# Shaping an antibody against a helix-turn-helix protein

The target, a helix-turn-helix protein from Actinoplanes: MITQRPAYDYAALGVAISKARRAAELTVEALGERSGVSRRHLIDIEQGNKKVSAGLLYAIAAGLGIDGGDLFREGYPDSARDS

The starting antibody Fv: VH: QVQLVQSGAEVKKPGSSVKVSCKASGGTFFTPTFSWVRQAPGQGLEWMGWIDPVNGKTNYAQKFQGRVIITADESSNTAYMELNSLKSEDTAVYYCAKNLLFFNFKKGTVIGYALTIWGQGTMVTVSS VL: DIVLTQTPLSLPVSLGDQASISCRSSQSLLSSDGNTFLHWYLQKPGQSPKLLIYKVSNRYSGVPDRFSGSGSGTDFTLKISRVEAEDLGVYFCSQSNPSLPITFGAGTKLELK

Predicted complex (target, then binder):
């Protein structure tokens, strides 16, 4: 099989996290406190420089107070996001 | 997995105040907002307001504006609801509930909520 | 404020019956982005409310598939395909809009005949 499976878009996820955090008027440090995630790790995640496990995605969504499924969908590869 | 545990029942005289606590526990992370909802005996549910424990922002239902003070202690993951100038009509079970926010990532705005996890309730009885 | 009107206020059933509860809003709940934030809660006797259905038709975690929600605009319905003893209690519809206070219907008591 030469067909490749679509890859999860961690850059799009990072942008979504950053948008939600800024809309909530949270610093990266404040979101880290809410999520149990270090400031450095969140910076890397928002920049798309780290893969994000399901458990960590859930923790970040909980820290933002938003639905984890809605956040997860932001990393889905599709043409609507100019991926 | 997240649990909301409220303080115990209270009996109060008219004109006094009551302060009910709501502590979130369980899981490895903090959730940002709590709503307060009350239920008079044999009646429906009435939303009172919410707070974000991290930044202290509040939103109160108009009926309670001026009588309710919702506060939070971020370090203990505990929210409080204080109701002043109590009347017999304030006799009710008071619930805290965790907000789940629905977010539109294209607009960057909150577009709705649901109350996902509720505390066990605190009965406040106001009588002379 | 948005008023939610539930019918019936009391619904006597036998176990195994299908049950249907209506919620009507005083104005359309369809948001400009196509979402509808109409939710259903169950309060069992002596317990706090629990979320059953969110955004009209989505079952919350752990909610059995005998519960289903439907509707649009101003008219919404909760159905229970086969009532079980643990389903007895008071059902509330609720709407949430970030610009307006959260409101609840008056409740529908599901009880044995």
């Amino acid at each position: 099989m030469i067909t490749q499976r679509p890859a999860y878009d961690y850059a799009a996820l990072g942008v979504a996290i950053s948008k939600a955090r800024r809309a909530a008027e949270l610093t990266v440090e404040a979101l880290g406190e809410r999520s149990g995630v270090s400031r450095r790790h969140l910076i890397d995640i928002e920049q798309g420089n780290k893969k994000v496990s399901a458990g960590l995605l859930y923790a970040i969504a909980a820290g933002l107070g938003i639905d984890g499924g809605d956040l997860f969908r932001e990393g889905y590869p599709d043409s609507a996001r100019d991926s | 997995q997240v649990q909301l545990v409220q303080s115990g029942a209270e009996v109060k005289k008219p004109g006094s105040s009551v302060k009910v606590s709501c502590k979130a526990s369980g899981g490895t992370f903090f959730t940002p907002t709590f709503s307060w909802v009350r239920q008079a005996p044999g009646q429906g549910l009435e939303w009172m307001g919410w707070i974000d424990p991290v930044n202290g922002k509040t939103n109160y239902a108009q009926k309670f504006q001026g009588r309710v003070i919702i506060t939070a202690d971020e370090s203990s993951n505990t929210a409080y609801m204080e109701l002043n100038s109590l009347k017999s009509e304030d006799t009710a079970v008071y619930y805290c509930a965790k907000n789940l926010l629905f977010f539109n990532f294209k607009k960057g705005t909150v577009i709705g909520y649901a109350l996902t996890i509720w505390g066990q309730g605190t009965m406040v009885t106001v009588s002379s | 404020d948005i008023v939610l009107t539930q019918t019936p206020l009391s619904l006597p059933v036998s176990l195994g019956d299908q049950a249907s509860i209506s919620c009507r809003s005083s104005q359309s709940l369809l948001s400009s982005d196509g979402n509808t934030f109409l939710h259903w809660y169950l309060q069992k006797p002596g317990q706090s409310p629990k979320l059953l259905i969110y955004k009209v038709s989505n079952r919350y975690s752990g909610v059995p598939d005998r519960f289903s929600g439907s509707g649009s605009g101003t008219d919404f319905t909760l159905k229970i395909s086969r009532v079980e003893a643990e389903d007895l209690g008071v059902y509330f519809c609720s709407q949430s809009n970030p610009s307006l206070p959260i409101t609840f219907g008056a409740g529908t008591k599901l009880e044995l005949k």

Residues are numbered sequentially along each chain, not by an antibody scheme. Every binding effect and structure described here is a computational prediction, not a measurement.

The site spans target helices and adjoining loops. In heavy-chain CDR-H3, Leu100 rests on target Ile66 and Asp67, Leu101 hydrogen-bonds backbone to backbone with target Gly65, and Phe103 and Phe105 cover a largely hydrophobic patch. CDR-H1 and CDR-H2 meet a more polar edge around target Arg34 and Glu25, the latter forming a salt bridge with heavy-chain Lys57.

## The CDR-H3 loop and neighbouring CDR-H1

Heavy-chain Phe105 nestles against target Ala16, Ile66, Asp70, Leu71 and Glu74, and its backbone bonds to target Lys19. Heavy-chain Asn99 and Gly108 graze target Gly65 and Ala23, respectively. Is Asn99Ser/Phe105Thr/Gly108Ala favourable for binding?

Result: No, it is predicted to be strongly unfavourable. The mutant has no reliable bound structure. Small, polar threonine probably cannot replace the ring's broad contact, though the three changes cannot be separated here.

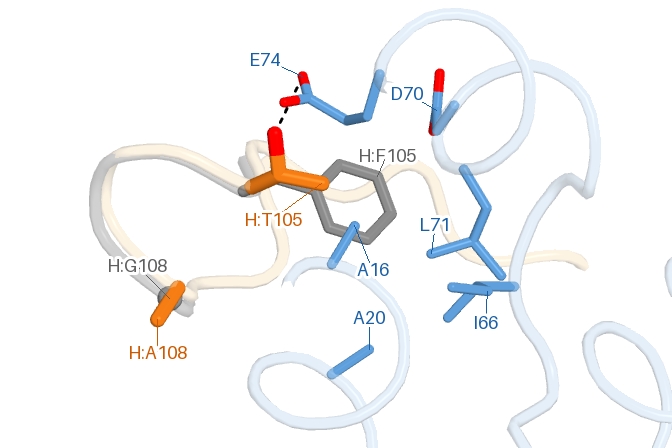
Heavy-chain Phe105Thr/Gly108Ala near target Ala16, Ile66 and Leu71, with old side chains gray, new ones orange and target residues blue. Here and below, any dashes link polar atoms that lie close in one sampled model; the text counts only contacts that most of the models share.

Heavy-chain Leu100 and Phe105 both lean on target Ile66, while heavy-chain Phe102 skims target Asp70. Does Leu100Tyr/Phe102Leu/Phe105Ile make the antibody less effective at binding?

Result: Yes, far less effective in the model. Again it cannot be placed with confidence. Isoleucine keeps position 105 hydrophobic, so the ring's shape may matter, but either accompanying change could be responsible.

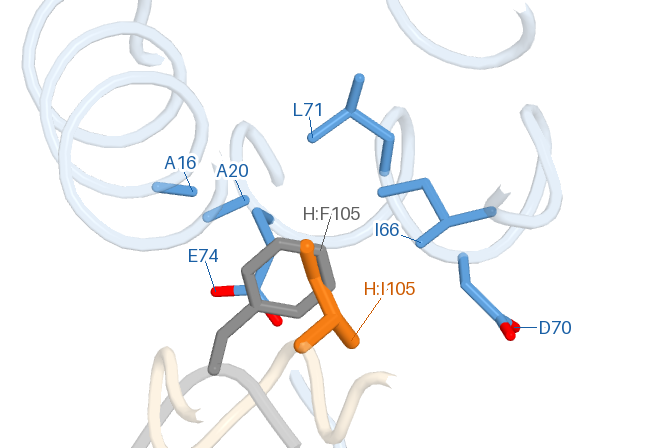
Heavy-chain Phe105Ile among target Ala16, Ala20, Ile66, Asp70, Leu71 and Glu74.

Heavy-chain Phe30 lies against target Arg34, while heavy-chain Thr31 and Gly108 brush target Ala62 and Ala23. Is Phe30Lys/Thr31Ser/Gly108Ala an improvement or a regression?

Result: A predicted improvement, and the mutant becomes the incumbent, the best design so far. Lys30 keeps the contact with target Arg34 and adds a backbone hydrogen bond to it. Ser31 and Ala108 touch the target only lightly. The new bond may help, although no single change can take the credit.

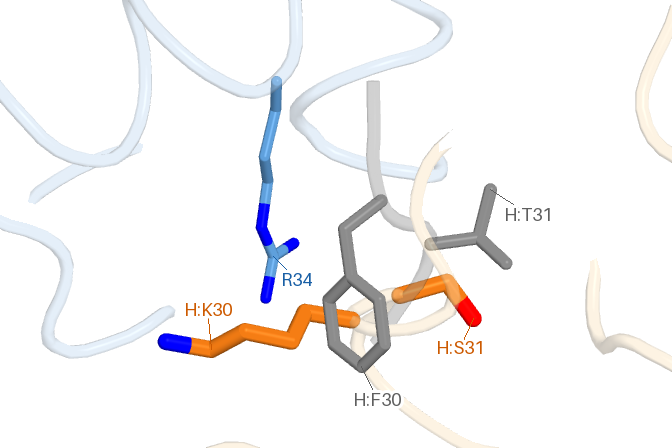
Heavy-chain Phe30Lys/Thr31Ser beside target Arg34, with the old antibody laid onto the new pose.

Heavy-chain Ser31 just reaches target Arg34, and heavy-chain Leu100 and Phe105 still cover target Ile66 and its surroundings. Is Ser31Ala/Leu100Pro/Phe105Trp favourable?

Result: No, it is computed to be highly unfavourable. No trustworthy pose emerges. Proline may distort the loop, or tryptophan may be too bulky for the space phenylalanine fills.

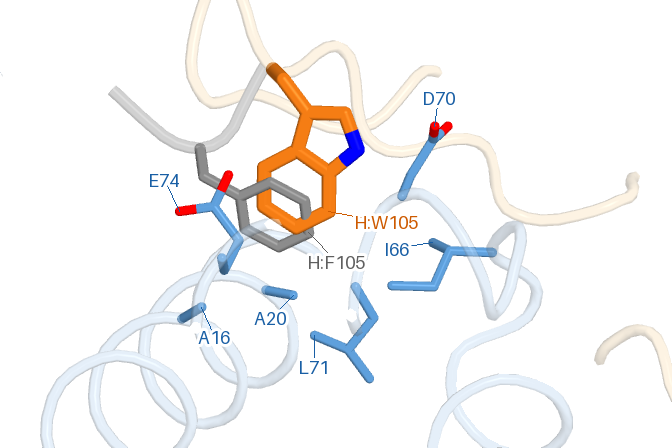
Heavy-chain Phe105Trp with target Ala16, Ile66, Leu71 and Glu74.

## CDR-H3 along the alanine-rich helix

Heavy-chain Phe103 sits on target Lys19, Ala20 and Ala23. Does Phe103Ile make binding less effective?

Result: No, predicted binding is more effective, and the change is kept. Ile103 retains both target alanines and trades Lys19 for Ile66. Nearby, heavy-chain Phe105 gains target Ala20, heavy-chain Ala108 settles on target Lys19, and the backbone bond to that lysine passes from heavy-chain Phe105 to Lys106. The smaller, branched side chain seems to let the loop seat more snugly.

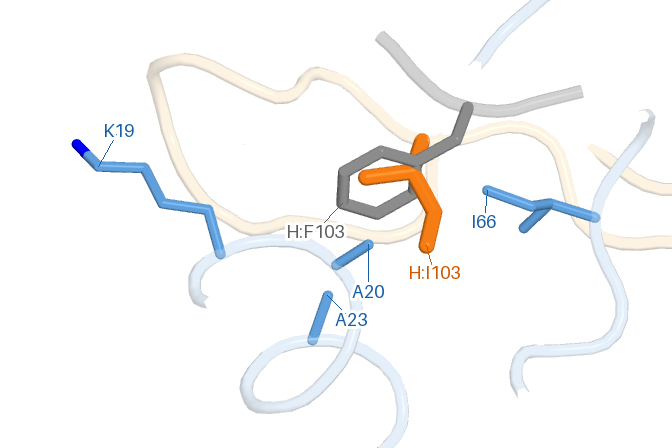
Heavy-chain Phe103Ile with target Lys19, Ala20, Ala23 and Ile66.

Heavy-chain Ile103 now bridges target Ala20, Ala23 and Ile66, whereas light-chain Lys55 has no lasting target contact. Is heavy-chain Ile103Leu with light-chain Lys55Gln an improvement or a regression?

Result: A predicted regression, so the incumbent stays. Leu103 holds target Ala20 and Ile66 but loses Ala23, while heavy-chain Phe29 gains target Ala62. Leucine's different branching probably fits less well, though an indirect light-chain effect is possible.

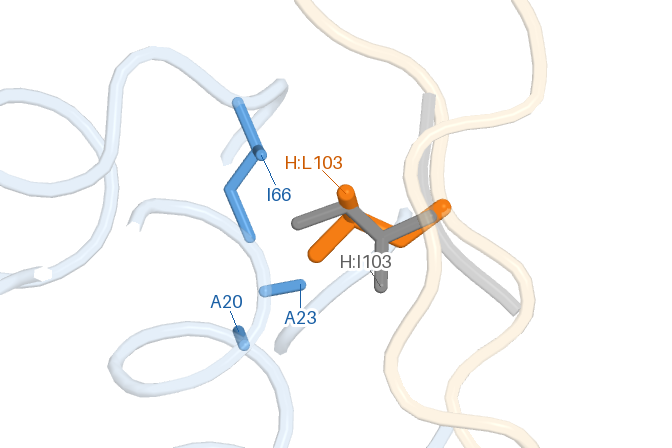
Heavy-chain Ile103Leu with target Ala20, Ala23 and Ile66.

## CDR-H2 and CDR-H3 around the end of the helix

Heavy-chain Asp52 lies near target Glu25, another negative charge, and heavy-chain Val110 rests on target Ala23. Is Asp52Asn/Val110Ile favourable?

Result: Yes, the model favours it, and both changes carry forward. Asn52 hydrogen-bonds to the backbone of target Ala24, and Ile110 stays on target Ala23. Heavy-chain Val54 closes onto target Leu26, and heavy-chain framework Glu74 forms a salt bridge with target Arg34. Replacing charge repulsion with a hydrogen bond is a plausible explanation, but neither change is tested alone.

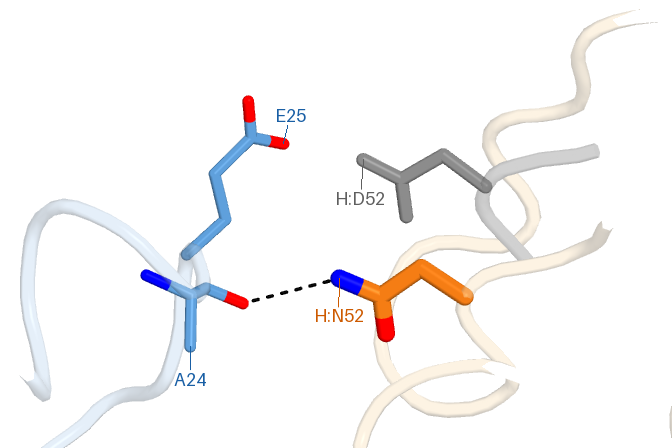
Heavy-chain Asp52Asn beside target Ala24 and Glu25.

In the heavy chain, Phe102 grazes target Asp70, Ile103 spans target Ala20, Ala23 and Ile66, and Ala108 meets target Lys19. Does Phe102Tyr/Ile103Thr/Ala108Asp make binding less effective?

Result: Yes, far less effective by prediction. Tyr102 remains peripheral, Thr103 scarcely reaches its three partners, and Asp108 contacts target Lys19 without a salt bridge. Heavy-chain Lys106 loses its bond to that lysine, and heavy-chain Pro32 leaves target Ala24. Poorer hydrophobic packing at 103 likely contributes.

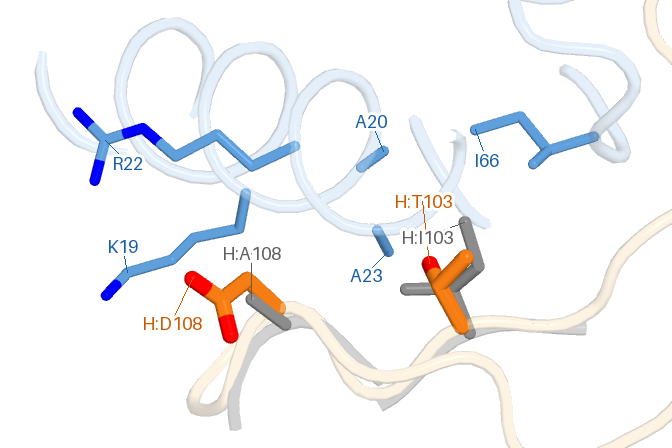
Heavy-chain Ile103Thr/Ala108Asp with target Lys19, Ala20, Arg22, Ala23 and Ile66.

Heavy-chain Asn55 hydrogen-bonds to target Glu25, while heavy-chain Ile111 makes no consistent target contact. Is Asn55Ser/Ile111Met an improvement or a regression?

Result: Neither; it is modelled on par with the incumbent, which stays. Ser55 only brushes target Glu25, and Met111 finds no stable partner. That hydrogen bond appears dispensable here.

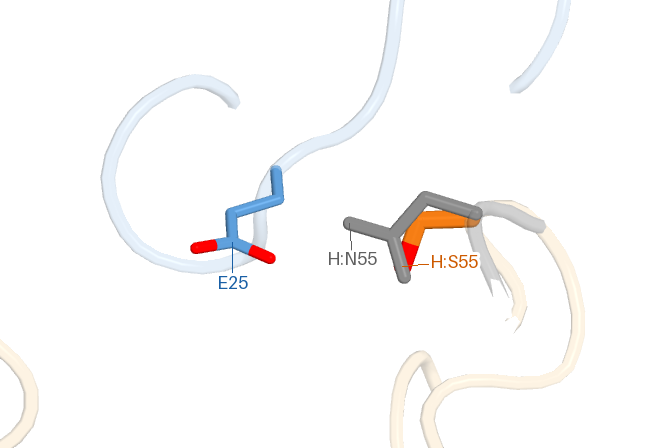
Heavy-chain Asn55Ser beside target Glu25.

Heavy-chain Ile111 has no regular partner on the target. Is Ile111Met favourable by itself?

Result: It is predicted to be neutral and is not kept. Methionine also stays unengaged, which probably explains the indifference.

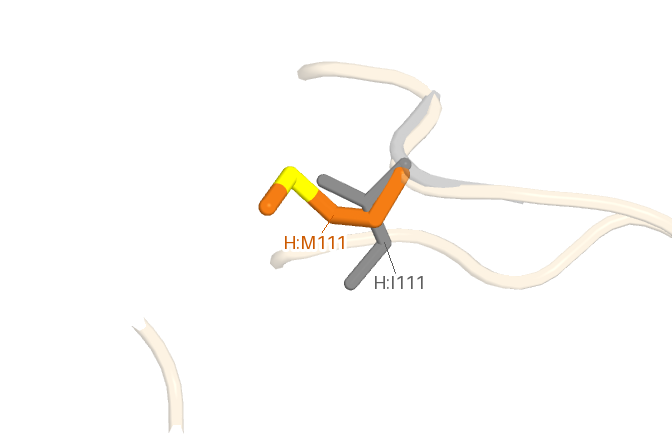
Heavy-chain Ile111Met, with no target residue near enough to draw.

Heavy-chain Ile103 still contacts target Ala20, Ala23 and Ile66. Does Ile103Phe, restoring the starting residue, make binding less effective?

Result: Yes, computed binding is much less effective. Phe103 trades target Ile66 for Lys19. Heavy-chain Phe105 loses target Ala20 and takes back the bond to target Lys19 from heavy-chain Lys106. This single change reverses much of the earlier rearrangement, supporting the idea that position 103 governs how the loop sits.

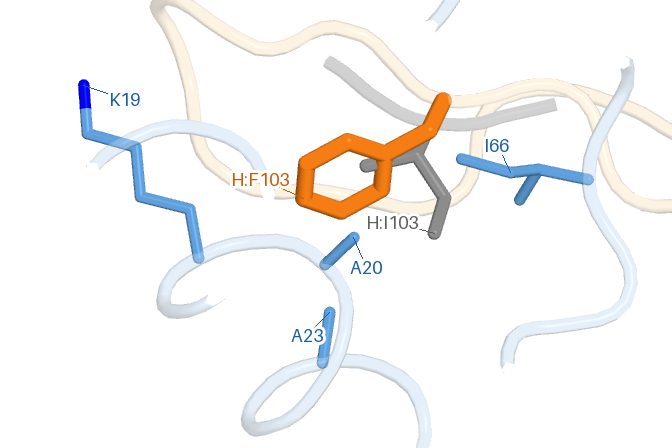
Heavy-chain Ile103Phe with target Lys19, Ala20, Ala23 and Ile66.

## Across the heavy-chain loops

In the incumbent, heavy-chain Lys30 only skims target Arg34, Ala62 and Gly63. Heavy-chain Phe105 contacts target Ala16, Ala20, Ile66, Asp70, Leu71 and Glu74, and heavy-chain Ala108 rests on target Lys19. Is Lys30Leu/Phe105Tyr/Ala108Ser an improvement or a regression?

Result: Neither; predicted binding is about level, and the incumbent remains. Tyr105 keeps only target Ala16, Ala20 and Glu74, and heavy-chain Ile103 loses target Ile66. However, Leu30 makes a backbone hydrogen bond to target Arg34, and Ser108 bonds to the backbone of target Lys19. These gains may offset the lost packing.

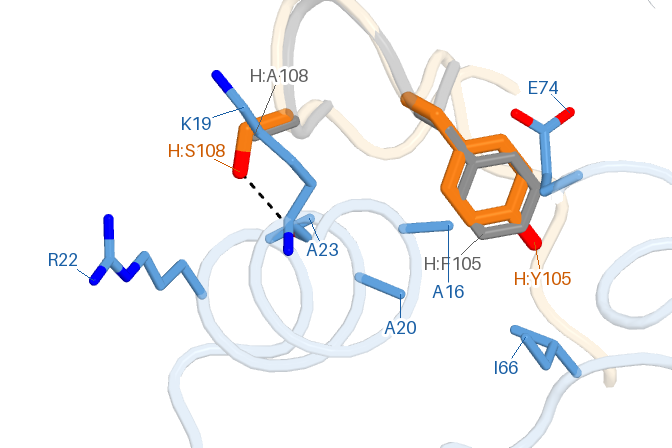
Heavy-chain Phe105Tyr/Ala108Ser with target Ala16, Lys19, Ala20, Ile66 and Glu74.

Heavy-chain Ser31 makes glancing contact with target Arg34. Is Ser31Gly favourable?

Result: It is neutral in the model and is not adopted. Gly31 gains a backbone hydrogen bond to target Arg34, but glycine's added flexibility may cancel any benefit.

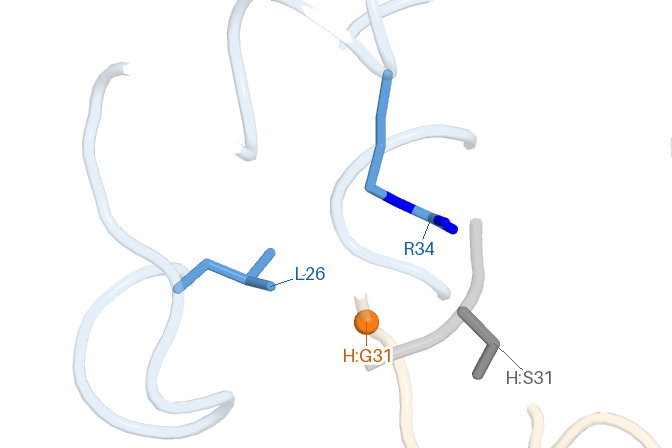
Heavy-chain Ser31Gly near target Leu26 and Arg34, with the old antibody laid onto the new pose.

Heavy-chain Pro53 and Asn99 lightly touch target Arg34 and Gly65, respectively, and heavy-chain Asn55 bonds to target Glu25. Does Pro53Ser/Asn55Ser/Asn99Ala make binding less effective?

Result: No, it is predicted to be more effective, and this mutant becomes the incumbent. Ser53 and Ala99 remain marginal contacts, but Ser55 now both hydrogen-bonds to and presses against target Glu25. Heavy-chain Phe29 gains target Gly65, and heavy-chain Lys30 pairs backbones with target Ala62, while heavy-chain Pro32 loses target Ala24 and Leu64. Since Asn55Ser brings no gain in the earlier mutant, the benefit probably depends on its companions, perhaps through loop repositioning once the proline is gone.

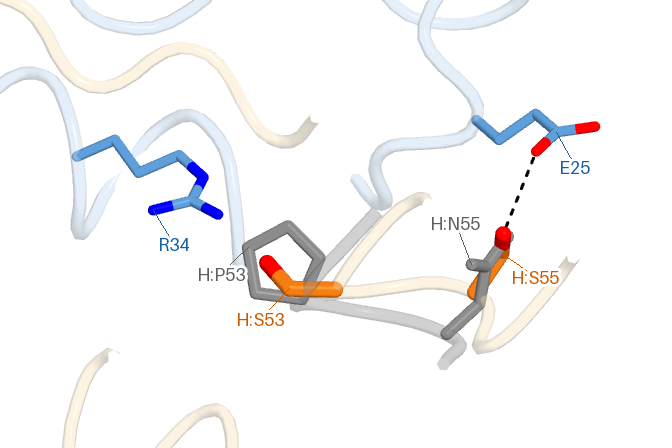
Heavy-chain Pro53Ser/Asn55Ser with target Glu25 and Arg34.

Heavy-chain Thr109 just reaches target Ala23. Is Thr109Lys an improvement or a regression?

Result: Neither; expected binding is on par, and threonine stays. Lys109 makes the same faint contact, suggesting that its charge has little to engage.

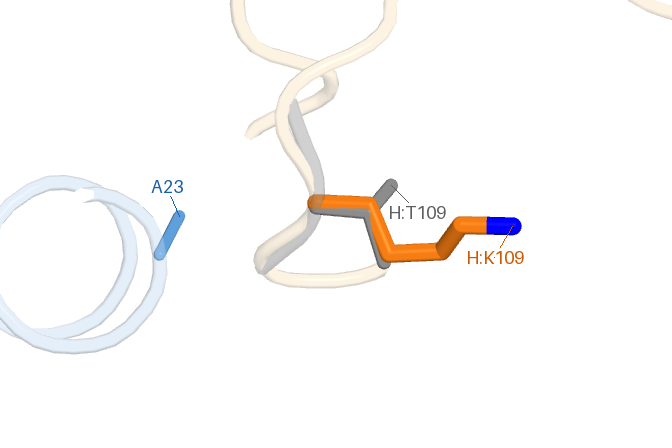
Heavy-chain Thr109Lys beside target Ala23.

## The whole interface

The best design overall: VH: QVQLVQSGAEVKKPGSSVKVSCKASGGTFKSPTFSWVRQAPGQGLEWMGWINSVSGKTNYAQKFQGRVIITADESSNTAYMELNSLKSEDTAVYYCAKALLFINFKKATIIGYALTIWGQGTMVTVSS VL: DIVLTQTPLSLPVSLGDQASISCRSSQSLLSSDGNTFLHWYLQKPGQSPKLLIYKVSNRYSGVPDRFSGSGSGTDFTLKISRVEAEDLGVYFCSQSNPSLPITFGAGTKLELK

It carries heavy-chain Phe30Lys/Thr31Ser/Asp52Asn/Pro53Ser/Asn55Ser/Asn99Ala/Phe103Ile/Gly108Ala/Val110Ile and an unchanged light chain. It is predicted to bind far better than the start, with a confidently modelled interface.

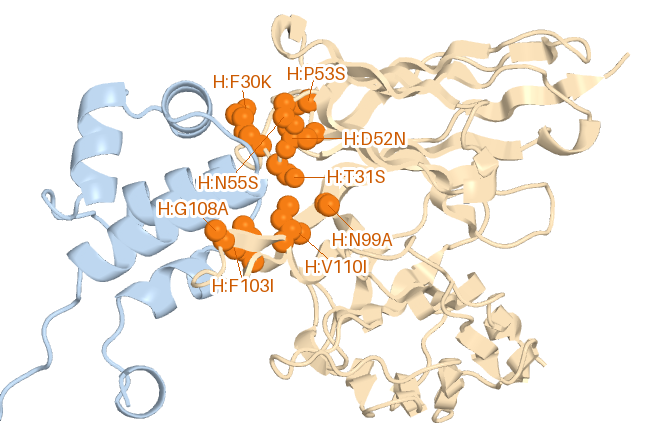
The final complex, with the target pale blue, the antibody pale orange and side chains that differ from the start as orange spheres.

What does this target want from a binder? The predictions favour a closely fitted hydrophobic CDR-H3 over target Ala16, Ala20, Ala23 and Ile66. Isoleucine at heavy-chain 103 has the clearest support, from single changes in both directions. Heavy-chain Phe105 supplies broad aromatic contact, while heavy-chain Leu100 and Leu101 hold the target loop from Gly65 to Asp67.

At the polar edge, the favoured design offers neutral hydrogen-bonding side chains at heavy-chain 52 and 55, and a backbone bond from heavy-chain 30. It also pairs opposite charges: heavy-chain Lys57 with target Glu25, and heavy-chain Glu74 with target Arg34. The single changes at heavy-chain 31, 109 and 111 make little predicted difference.

The predictions argue against phenylalanine at heavy-chain 103. With less certainty, because the changes come in groups, they also discourage leucine or threonine there, an acid at heavy-chain 52, and tyrosine or proline at heavy-chain 100. At heavy-chain 105, they favour keeping a ring of about phenylalanine's size, since tyrosine appears in a neutral mutant while threonine, isoleucine and tryptophan appear only in far worse ones.